# Fitting a nanobody to a helical face of a histidine kinase

A protein surface that mixes oily side chains with charges of both signs poses an awkward problem. A binder has to cover the nonpolar patches without stranding a charged group away from water or pressing it against a like charge. Such a site, formed mostly by helices, lies on our target, a histidine kinase from Geobacteraceae (the sequence may represent just one domain).

Target sequence: MINGSSQAVAKVLVMDDDEMVRFVAGETLKRYGFEVEFANDGSQAVEIYREHHLAGAPFAAVILDLNIPGGMGGEEAMKRLLEIDPAAKGYVSSGRTDDPVMMDYQSFGFSGTIEKPYFYLNKERMEAFSKALHGTV

Starting nanobody: QVQLVESGGGLVQPGGSLRLSCAASGFTSSIDIMYWVRQAPGKGPEWLSHMRLDDGSTKYTDSVKGRFTISRDNAKNTLYLQMNSLKPDDTAVYYCVAMDREELPPYYWGQGTQVTVSS

Computed backbone of the complex, before any changes:
């Protein structure tokens, strides 16, 4: 039997310069039913987001690593995403929860936080993330 | 039931080598990826390397590329981590982790093995 849903699969953009972080995030998100695309820094993330937004196929969320050595980090990337799409949903990701951006993420325009790697291991956090985002496309 | 038992940890001087082993049992066909993860004192876990079980492909985090090698002996159902050029910053508990296509959350963890790099 063909179970044809007309709804597009929710997509998440993961920006992190660490190949293993991208791999773990991607494999975890796929098991929760997302399609996943990747960026190595904020500049690449902004351009990928712009292309999808202009094509009428926006990401359900963007996960932005806070600090990218030698490149645009998550704070500046989020600012630019909101200039492109005021409805963009960004999650700031860091290995530290005591960073001012992580502690006050809403004032920087983020919709939430992801403490790597624990977020991906937490059933309740992943289920809430999944429920919030699968209804946006 | 999935069980993962790590071994091969110990004390080693900087520049030395160790090989960690992870004896795996109870795997179902839905287990598709295995990982090495470490946790240093006072820090969160760091995902070091993975291997896809279907094709043997691997990836590594930057801090260990060129120094660490993940491998597997399918006949013994054992995953290995060869660690060369060890540094004090590599001091941690090292975990073997298996990922399941069909479970949520998808991870099974071993109990870990201690590696200490000091002079």
């Amino acid at each position: 039997m063909i179970n044809g849903s007309s709804q597009a699969v929710a997509k998440v953009l993961v920006m992190d310069d660490d190949e293993m972080v991208r791999f773990v995030a991607g494999e975890t998100l796929k098991r929760y039913g997302f399609e996943v695309e990747f960026a190595n820094d904020g500049s690449q993330a902004v351009e990928i987001y712009r292309e999808h937004h202009l094509a009428g196929a926006p990401f359900a969320a963007v996960i932005l690593d806070l600090n990218i050595p030698g490149g645009m980090g998550g704070e500046e990337a989020m600012k630019r995403l909101l200039e492109i799409d005021p409805a963009a949903k960004g999650y700031v990701s860091s290995g530290r929860t005591d960073d001012p951006v992580m502690m006050d993420y809403q004032s920087f325009g983020f919709s939430g936080t992801i403490e790597k790697p624990y977020f991906y291991l937490n059933k309740e956090r992943m289920e809430a993330f999944s429920k919030a985002l699968h209804g946006t496309v | 039931q999935v069980q993962l038992v790590e071994s091969g940890g110990g004390l080693v001087q900087p520049g030395g080598s160790l090989r960690l082993s992870c004896a795996a049992s109870g795997f179902t066909s839905s287990i598709d990826i295995m990982y090495w993860v470490r946790q240093a004192p006072g820090k969160g876990p760091e995902w070091l390397s993975h291997m896809r079980l279907d094709d043997g492909s691997t990836k590594y985090t930057d801090s260990v590329k060129g120094r660490f090698t993940i491998s597997r002996d399918n006949a013994k159902n054992t995953l290995y981590l060869q660690m060369n050029s060890l540094k004090p910053d590599d001091t941690a508990v090292y975990y073997c982790v298996a990922m399941d296509r069909e479970e949520l959350p998808p991870y099974y963890w071993g109990q870990g093995t201690q590696v200490t790099v000091s002079s």

Every structure and outcome here is a prediction, and none rests on a binding measurement. Residues are numbered sequentially along each chain, not by an antibody scheme. Each variant is compared with the parent, meaning the best design so far, and every swap is in the nanobody.

At the start, CDR1, CDR2 and the framework residue W47 cover the target's nonpolar M20, F23 and V24. The nanobody's D32, R52 and K59 form salt bridges with the target's R31, E27 and E19, respectively. CDR3 runs past the target's T28, R31, Y32, L121 and K123.

## Y107→K

With Y107→K in CDR3, the nanobody is much less likely to bind, by the model. The tyrosine donates or accepts a hydrogen bond at the target's T28 and rests against its L121, whereas the lysine variant has no reliable placement. A flexible, charged chain is probably a poor substitute for a broad ring beside a leucine. The starting design remains the parent.

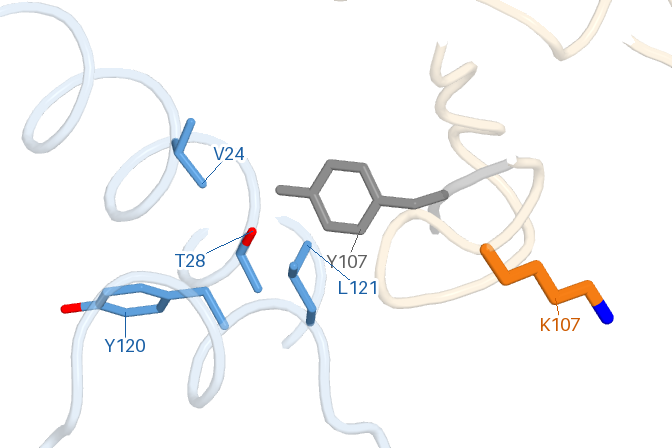
Y107→K beside the target's V24, T28, Y120 and L121, with the old side chain in gray, the new one in orange and target residues in blue. In every panel, a dashed line is a polar contact in that particular model; the description keeps to bonds found in a majority of the models.

## P106→A

P106→A, also in CDR3, lowers the predicted chance of binding. Proline lies against the target's R31, which alanine hardly reaches. Farther off, the nanobody's K59 leaves the target's F23, and its R52 moves away from the like-charged K30. Proline restricts the backbone, so it may supply loop shape as well as contact surface. It stays.

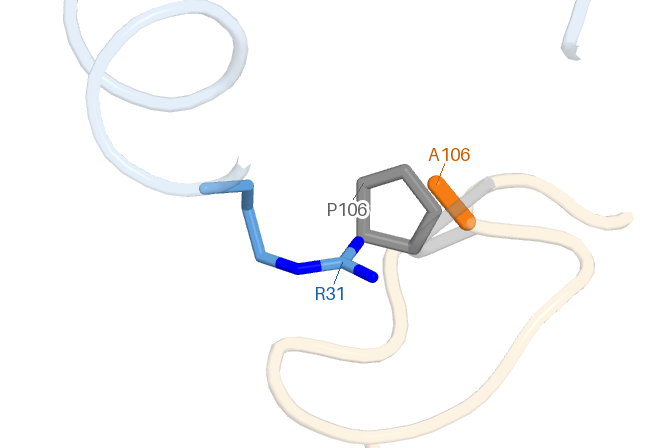
P106→A next to the target's R31.

## D32→W + Y35→V + R52→H + R101→Y

The model rates D32→W + Y35→V + R52→H + R101→Y far less likely to bind, and cannot settle on a complex. The swaps remove the acid paired with the target's R31, the arginine paired with its E27 and the ring covering its M20, F23 and V24. The nanobody's R101 only grazes R31 in the parent. With so much changed, no single swap can be blamed, and none is kept.

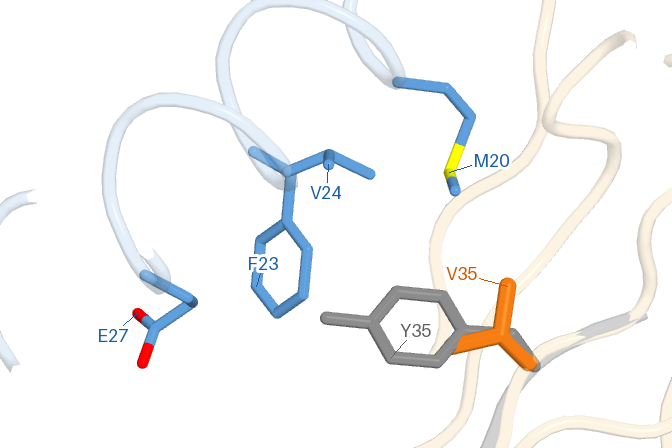
Y35→V, overlaid on the parent's pose, near the target's M20, F23, V24 and E27.

## H50→Y + M99→N + L104→M + Y107→I

Combining H50→Y + M99→N + L104→M + Y107→I makes predicted binding much less likely. In the parent, H50 meets the target's F23, M99 lies along its E27, T28 and R31, and L104 touches its R31 and Y32. The new contacts are too uncertain to read. Asparagine is shorter and more polar than methionine, and isoleucine cannot make Y107's hydrogen bond, so either could contribute. The parent is unchanged.

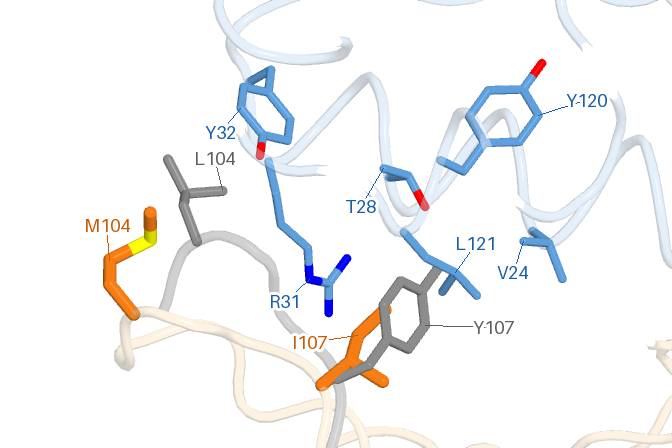
L104→M and Y107→I, overlaid on the parent's pose, with the target's V24, T28, R31, Y32, Y120 and L121.

## M99→K

M99→K leaves the nanobody far less likely to bind in the model, with no dependable pose. Lysine might seem a natural partner for the target's E27, but this CDR3 methionine also lies against its T28 and positively charged R31. Plausibly the position needs an uncharged chain that can be buried between them. Methionine is retained.

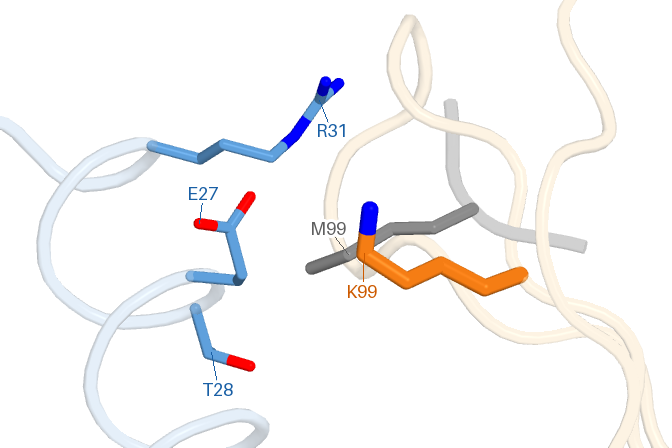
M99→K among the target's E27, T28 and R31.

## R52→S

After R52→S in CDR2, the modelled likelihood of binding is about the same. Arginine touches the target's F23 and pairs with its E27, while serine makes no lasting contact. The nanobody's Y35 also loses the target's M20 and V24, and its K59 loses F23. Arginine sits near the target's K30, so relief of that repulsion may offset the losses. A salt bridge is not always a net asset, though with no gain here the parent keeps R52.

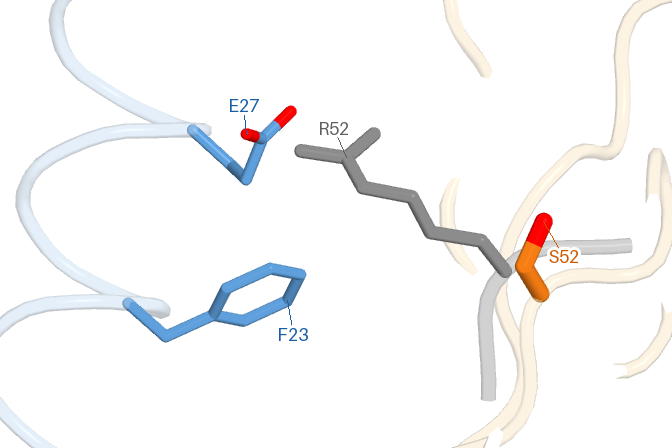
R52→S near the target's F23 and E27.

## H50→M

The CDR2 swap H50→M is more likely to bind, by the model. Histidine touches only the target's F23, whereas methionine reaches M20 as well. The backbone of the nanobody's Y60 also gains a hydrogen bond to the target's E19. A pliable nonpolar chain seems to suit this oily patch, and the variant becomes the parent.

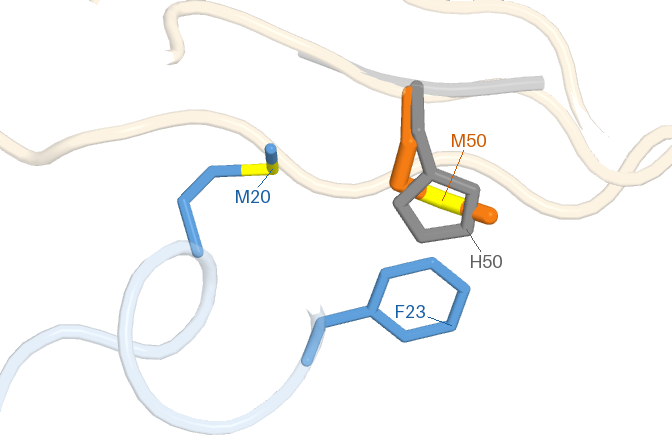
H50→M at the target's M20 and F23.

## M50→L

M50→L makes binding less likely in the prediction. Leucine still touches the target's M20 and F23, but neighboring contacts go: the nanobody's K59 and Y60 lose their packing and hydrogen bond at the target's E19, and its T61 loses a hydrogen bond to the target's D18. Perhaps the branched chain seats this strand differently, which would make shape as important as hydrophobicity. M50 stays.

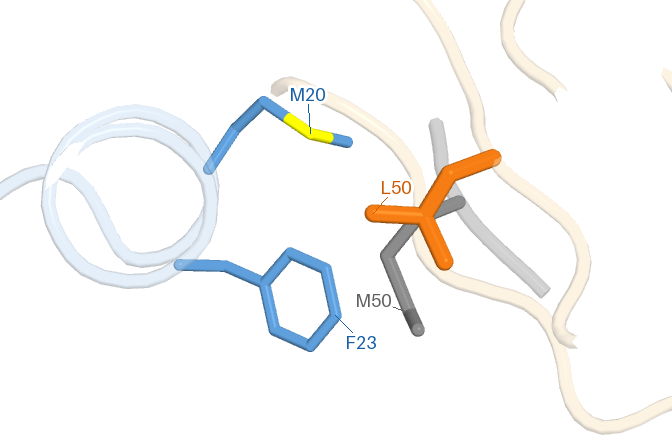
M50→L against the target's M20 and F23.

## R52→F + L104→W + P106→W + Y107→F

With R52→F + L104→W + P106→W + Y107→F, the computed chance of binding falls sharply and no trustworthy complex emerges. The variant gives up the groups that bond to the target's E27 and T28, and puts bulky rings where leucine and proline meet its R31. Crowding is a possible cause, but the swaps cannot be separated. All are dropped.

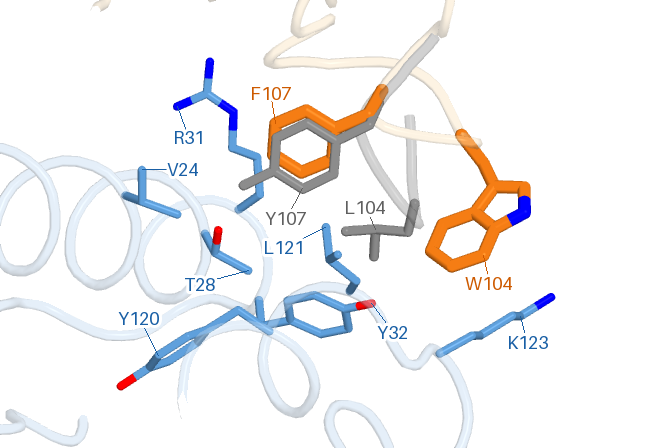
L104→W and Y107→F, overlaid on the parent's pose, with the target's V24, T28, R31, Y32, Y120, L121 and K123.

## Y107→W

Y107→W raises the predicted likelihood of binding. Tryptophan gives up tyrosine's hydrogen bond to the target's T28 but makes one to the backbone of its Y120, and it covers V24 as well as L121. Elsewhere, the nanobody's K59 regains its salt bridge with the target's E19, and its M99 again touches T28. Set beside the lysine result, this suggests that the position favors an aromatic ring with a hydrogen-bonding group. The new parent carries M50 and W107.

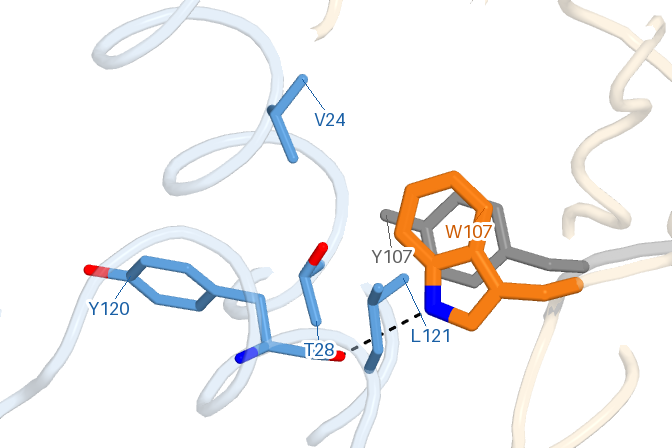
Y107→W with the target's V24, T28, Y120 and L121.

## Y35→S + M50→H + L104→R + W107→Y

By the model, Y35→S + M50→H + L104→R + W107→Y is more likely to bind than its parent. Positions 50 and 107 return to their original residues, with H50 touching the target's M20 and F23, and Y107 trading tryptophan's V24 and Y120 contacts for the bond to T28.

Arginine at 104 keeps leucine's packing on the target's R31 and Y32. It adds a hydrogen bond to the backbone of R31, while its own backbone bonds to Y32. An arginine beside another arginine can be favorable when its partner is a backbone oxygen. The neighboring P105 gains contact with the target's Y32 too.

Serine at 35, in CDR1, gives up tyrosine's cover of the target's M20 and scarcely meets F23. The nanobody's W47 and M99 now reach F23, perhaps using the freed space, while its R52 and K59 leave that ring and K59 no longer packs against the target's E19. The gain belongs to the whole combination, which becomes the parent.

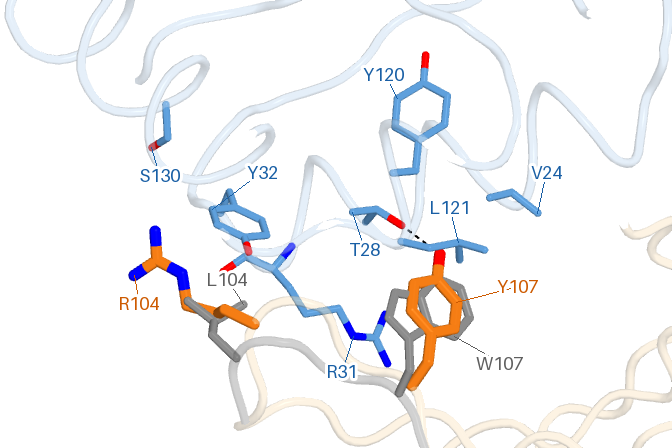
W107→Y and L104→R with the target's V24, T28, R31, Y32, Y120, L121 and S130.

## D100→S + R101→M + P105→R + P106→V

Rewriting CDR3 with D100→S + R101→M + P105→R + P106→V makes the nanobody much less likely to bind, by the model, and leaves its position uncertain. D100 bonds to the target's R31 through its backbone, which serine could in principle also do. Losing both prolines may loosen the loop, and the new arginine would sit near the target's K123. These remain guesses, and the parent stands.

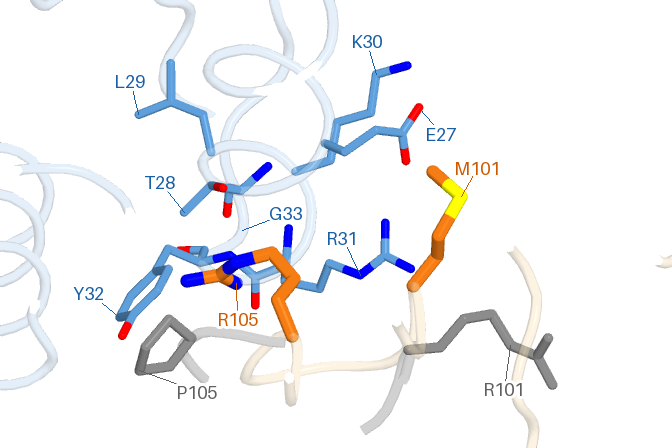
P105→R and R101→M, overlaid on the parent's pose, with the target's E27, T28, L29, K30, R31, Y32 and G33.

## P105→K

P105→K alone sharply reduces the modelled chance of binding. Proline nestles against the target's Y32, L121 and K123, but the lysine variant finds no convincing pose. Exchanging a compact, rigid ring for a flexible positive chain near K123 probably costs both fit and charge compatibility. P105 is kept.

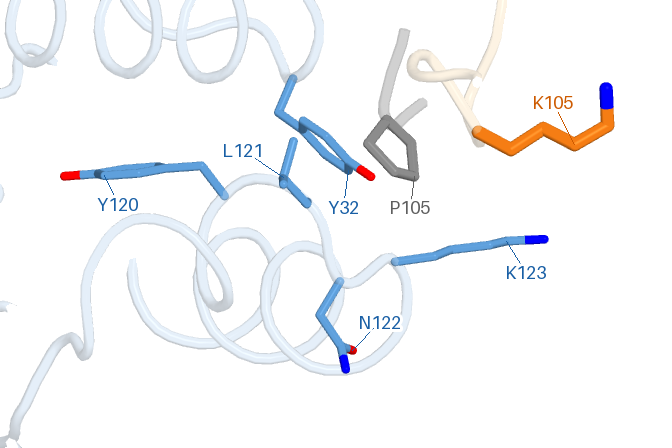
P105→K beside the target's Y32, Y120, L121, N122 and K123.

## P106→Y

The P106→Y variant is less likely to bind, according to the model. Locally it looks richer: where proline only rests on the target's R31, tyrosine bonds to that residue's backbone and touches both R31 and Y32. The nanobody's M99 gains contact with R31 as well. However, its R104 loses its hydrogen bonds to both target residues and its packing on Y32. Tyrosine appears to compete with a neighbor for the same partners. Since a smaller residue also fares worse here, proline's shape may be what counts, and it stays.

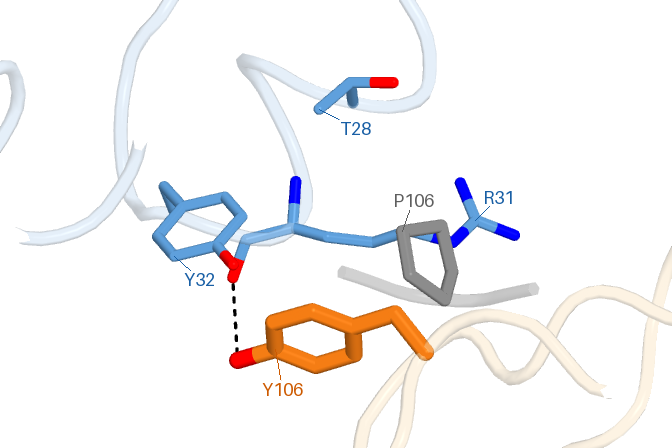
P106→Y near the target's T28, R31 and Y32.

## H50→W + R101→W + R104→M + P106→E

Predicted binding is far less likely for H50→W + R101→W + R104→M + P106→E, and the model cannot place the nanobody with confidence. Methionine lacks the group with which R104 bonds to the backbone of the target's R31, and tryptophan at 50 may crowd the target's M20 and F23. Whatever attraction the glutamate has for R31 does not rescue the set, which is discarded.

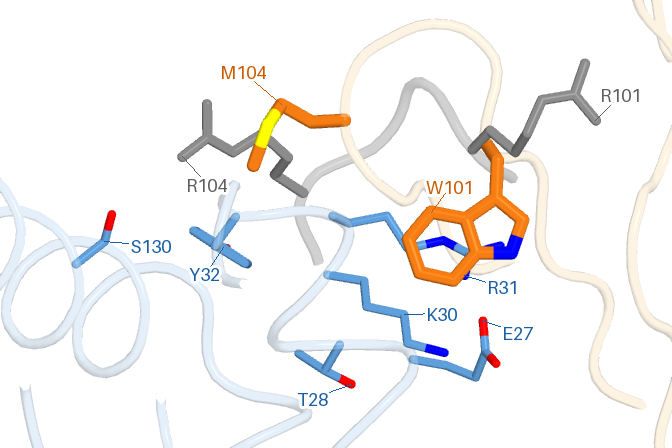
R104→M and R101→W, overlaid on the parent's pose, with the target's E27, T28, K30, R31, Y32 and S130.

## R104→L + P105→F + P106→N + Y107→F

For R104→L + P105→F + P106→N + Y107→F, the model finds binding much less likely. L104 still touches the target's R31 and Y32, and F107 its L121, but the hydrogen bonds at both positions vanish. F105 meets the target's Y32, K123 and E127 while losing L121, N106 only skims R31, and the nanobody's M99 leaves the target's F23. Nonpolar contact alone seems unable to replace the loop's shape and polar bonds. The parent is retained.

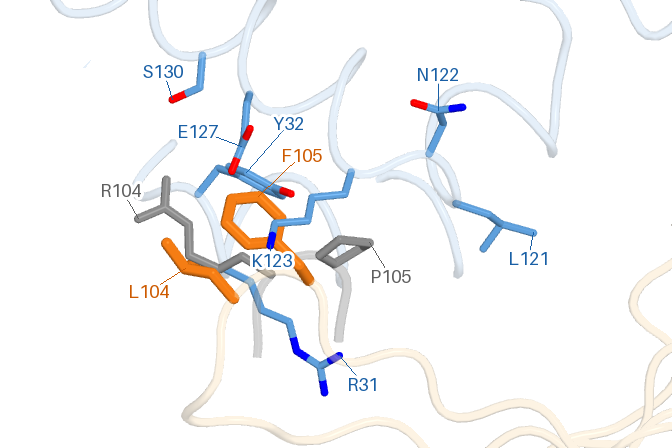
P105→F and R104→L with the target's R31, Y32, L121, N122, K123, E127 and S130.

## I33→V + D100→E + R104→W + P106→A

I33→V + D100→E + R104→W + P106→A is much less likely to bind in the model and yields no reliable pose. Valine shortens a CDR1 side chain that lies on the target's F23 and E27, while the other swaps alter residues that meet its R31. P106→A was unfavorable by itself in an earlier parent, but its share here is unknown. Nothing is carried forward.

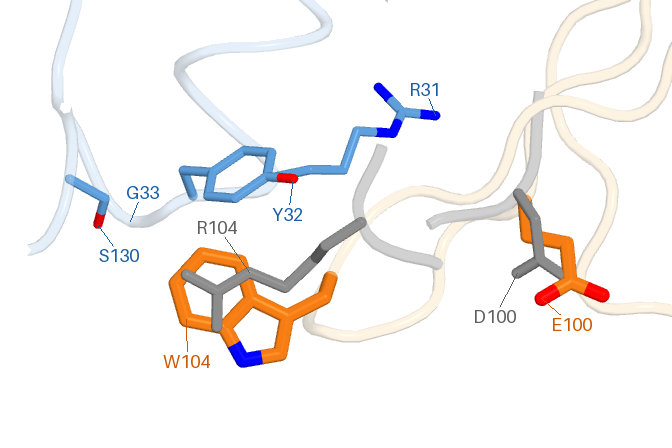
R104→W and D100→E, overlaid on the parent's pose, with the target's R31, Y32, G33 and S130.

## R101→P + R104→P + P105→L + Y107→F

Under R101→P + R104→P + P105→L + Y107→F, the predicted chance of binding drops steeply, with no clear complex to inspect. Proline at 104 has neither arginine's side chain nor a backbone NH for bonding to the target's R31 and Y32, and phenylalanine lacks the hydroxyl that meets its T28. Moving the prolines may also reshape CDR3. The parent stays.

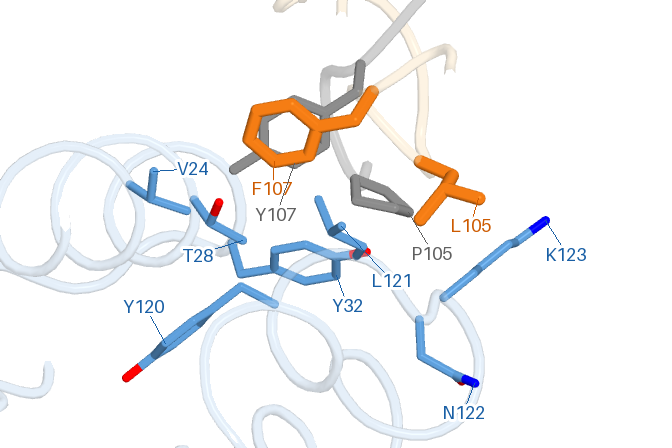
P105→L and Y107→F with the target's V24, T28, Y32, Y120, L121, N122 and K123.

## The resulting nanobody

The best design differs from the start only by Y35→S + L104→R. By the model it is far more likely to bind than the starting nanobody, and its interface is predicted with confidence. Neither swap is tested alone, so they share the credit.

Final sequence: QVQLVESGGGLVQPGGSLRLSCAASGFTSSIDIMSWVRQAPGKGPEWLSHMRLDDGSTKYTDSVKGRFTISRDNAKNTLYLQMNSLKPDDTAVYYCVAMDREERPPYYWGQGTQVTVSS

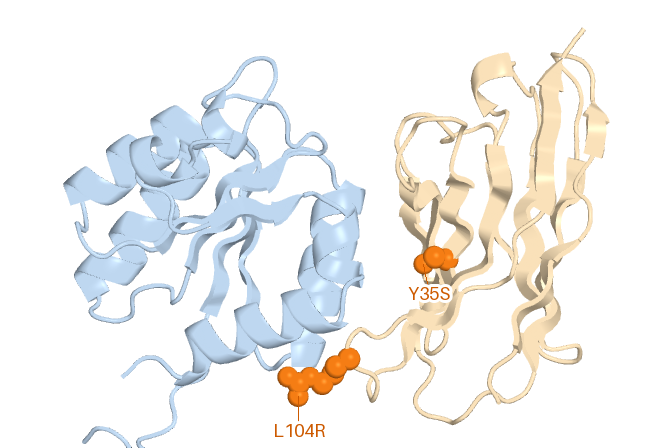
The whole final complex, with the target in pale blue, the nanobody in pale orange and the side chains that differ from the start as orange spheres.

## What this target asks of a binder

The predictions favor uncharged cover for the target's M20, F23 and V24, shared among the nanobody's I33, W47, H50 and M99, with a small serine at 35 when 104 is arginine. Methionine also serves at 50 in the Y35 background, where leucine does less well. The framework's P45 and W109 extend the contact to the target's P117, Y118 and L121. Salt bridges from the nanobody's D32, R52 and K59 border the site, although the one from R52 appears dispensable in the starting design.

In CDR3, the model prefers methionine at 99, an arginine at 104 that bonds to the backbone of the target's R31, prolines at 105 and 106, and a hydrogen-bonding aromatic at 107, either tyrosine or tryptophan, against the target's L121.

The predictions argue against lysine at 99, 105 or 107, against replacing either proline, and against new contacts won at a neighbor's expense. Every variant that changes three or more CDR3 residues at once is predicted to be much less likely to bind, so they favor changing this loop sparingly.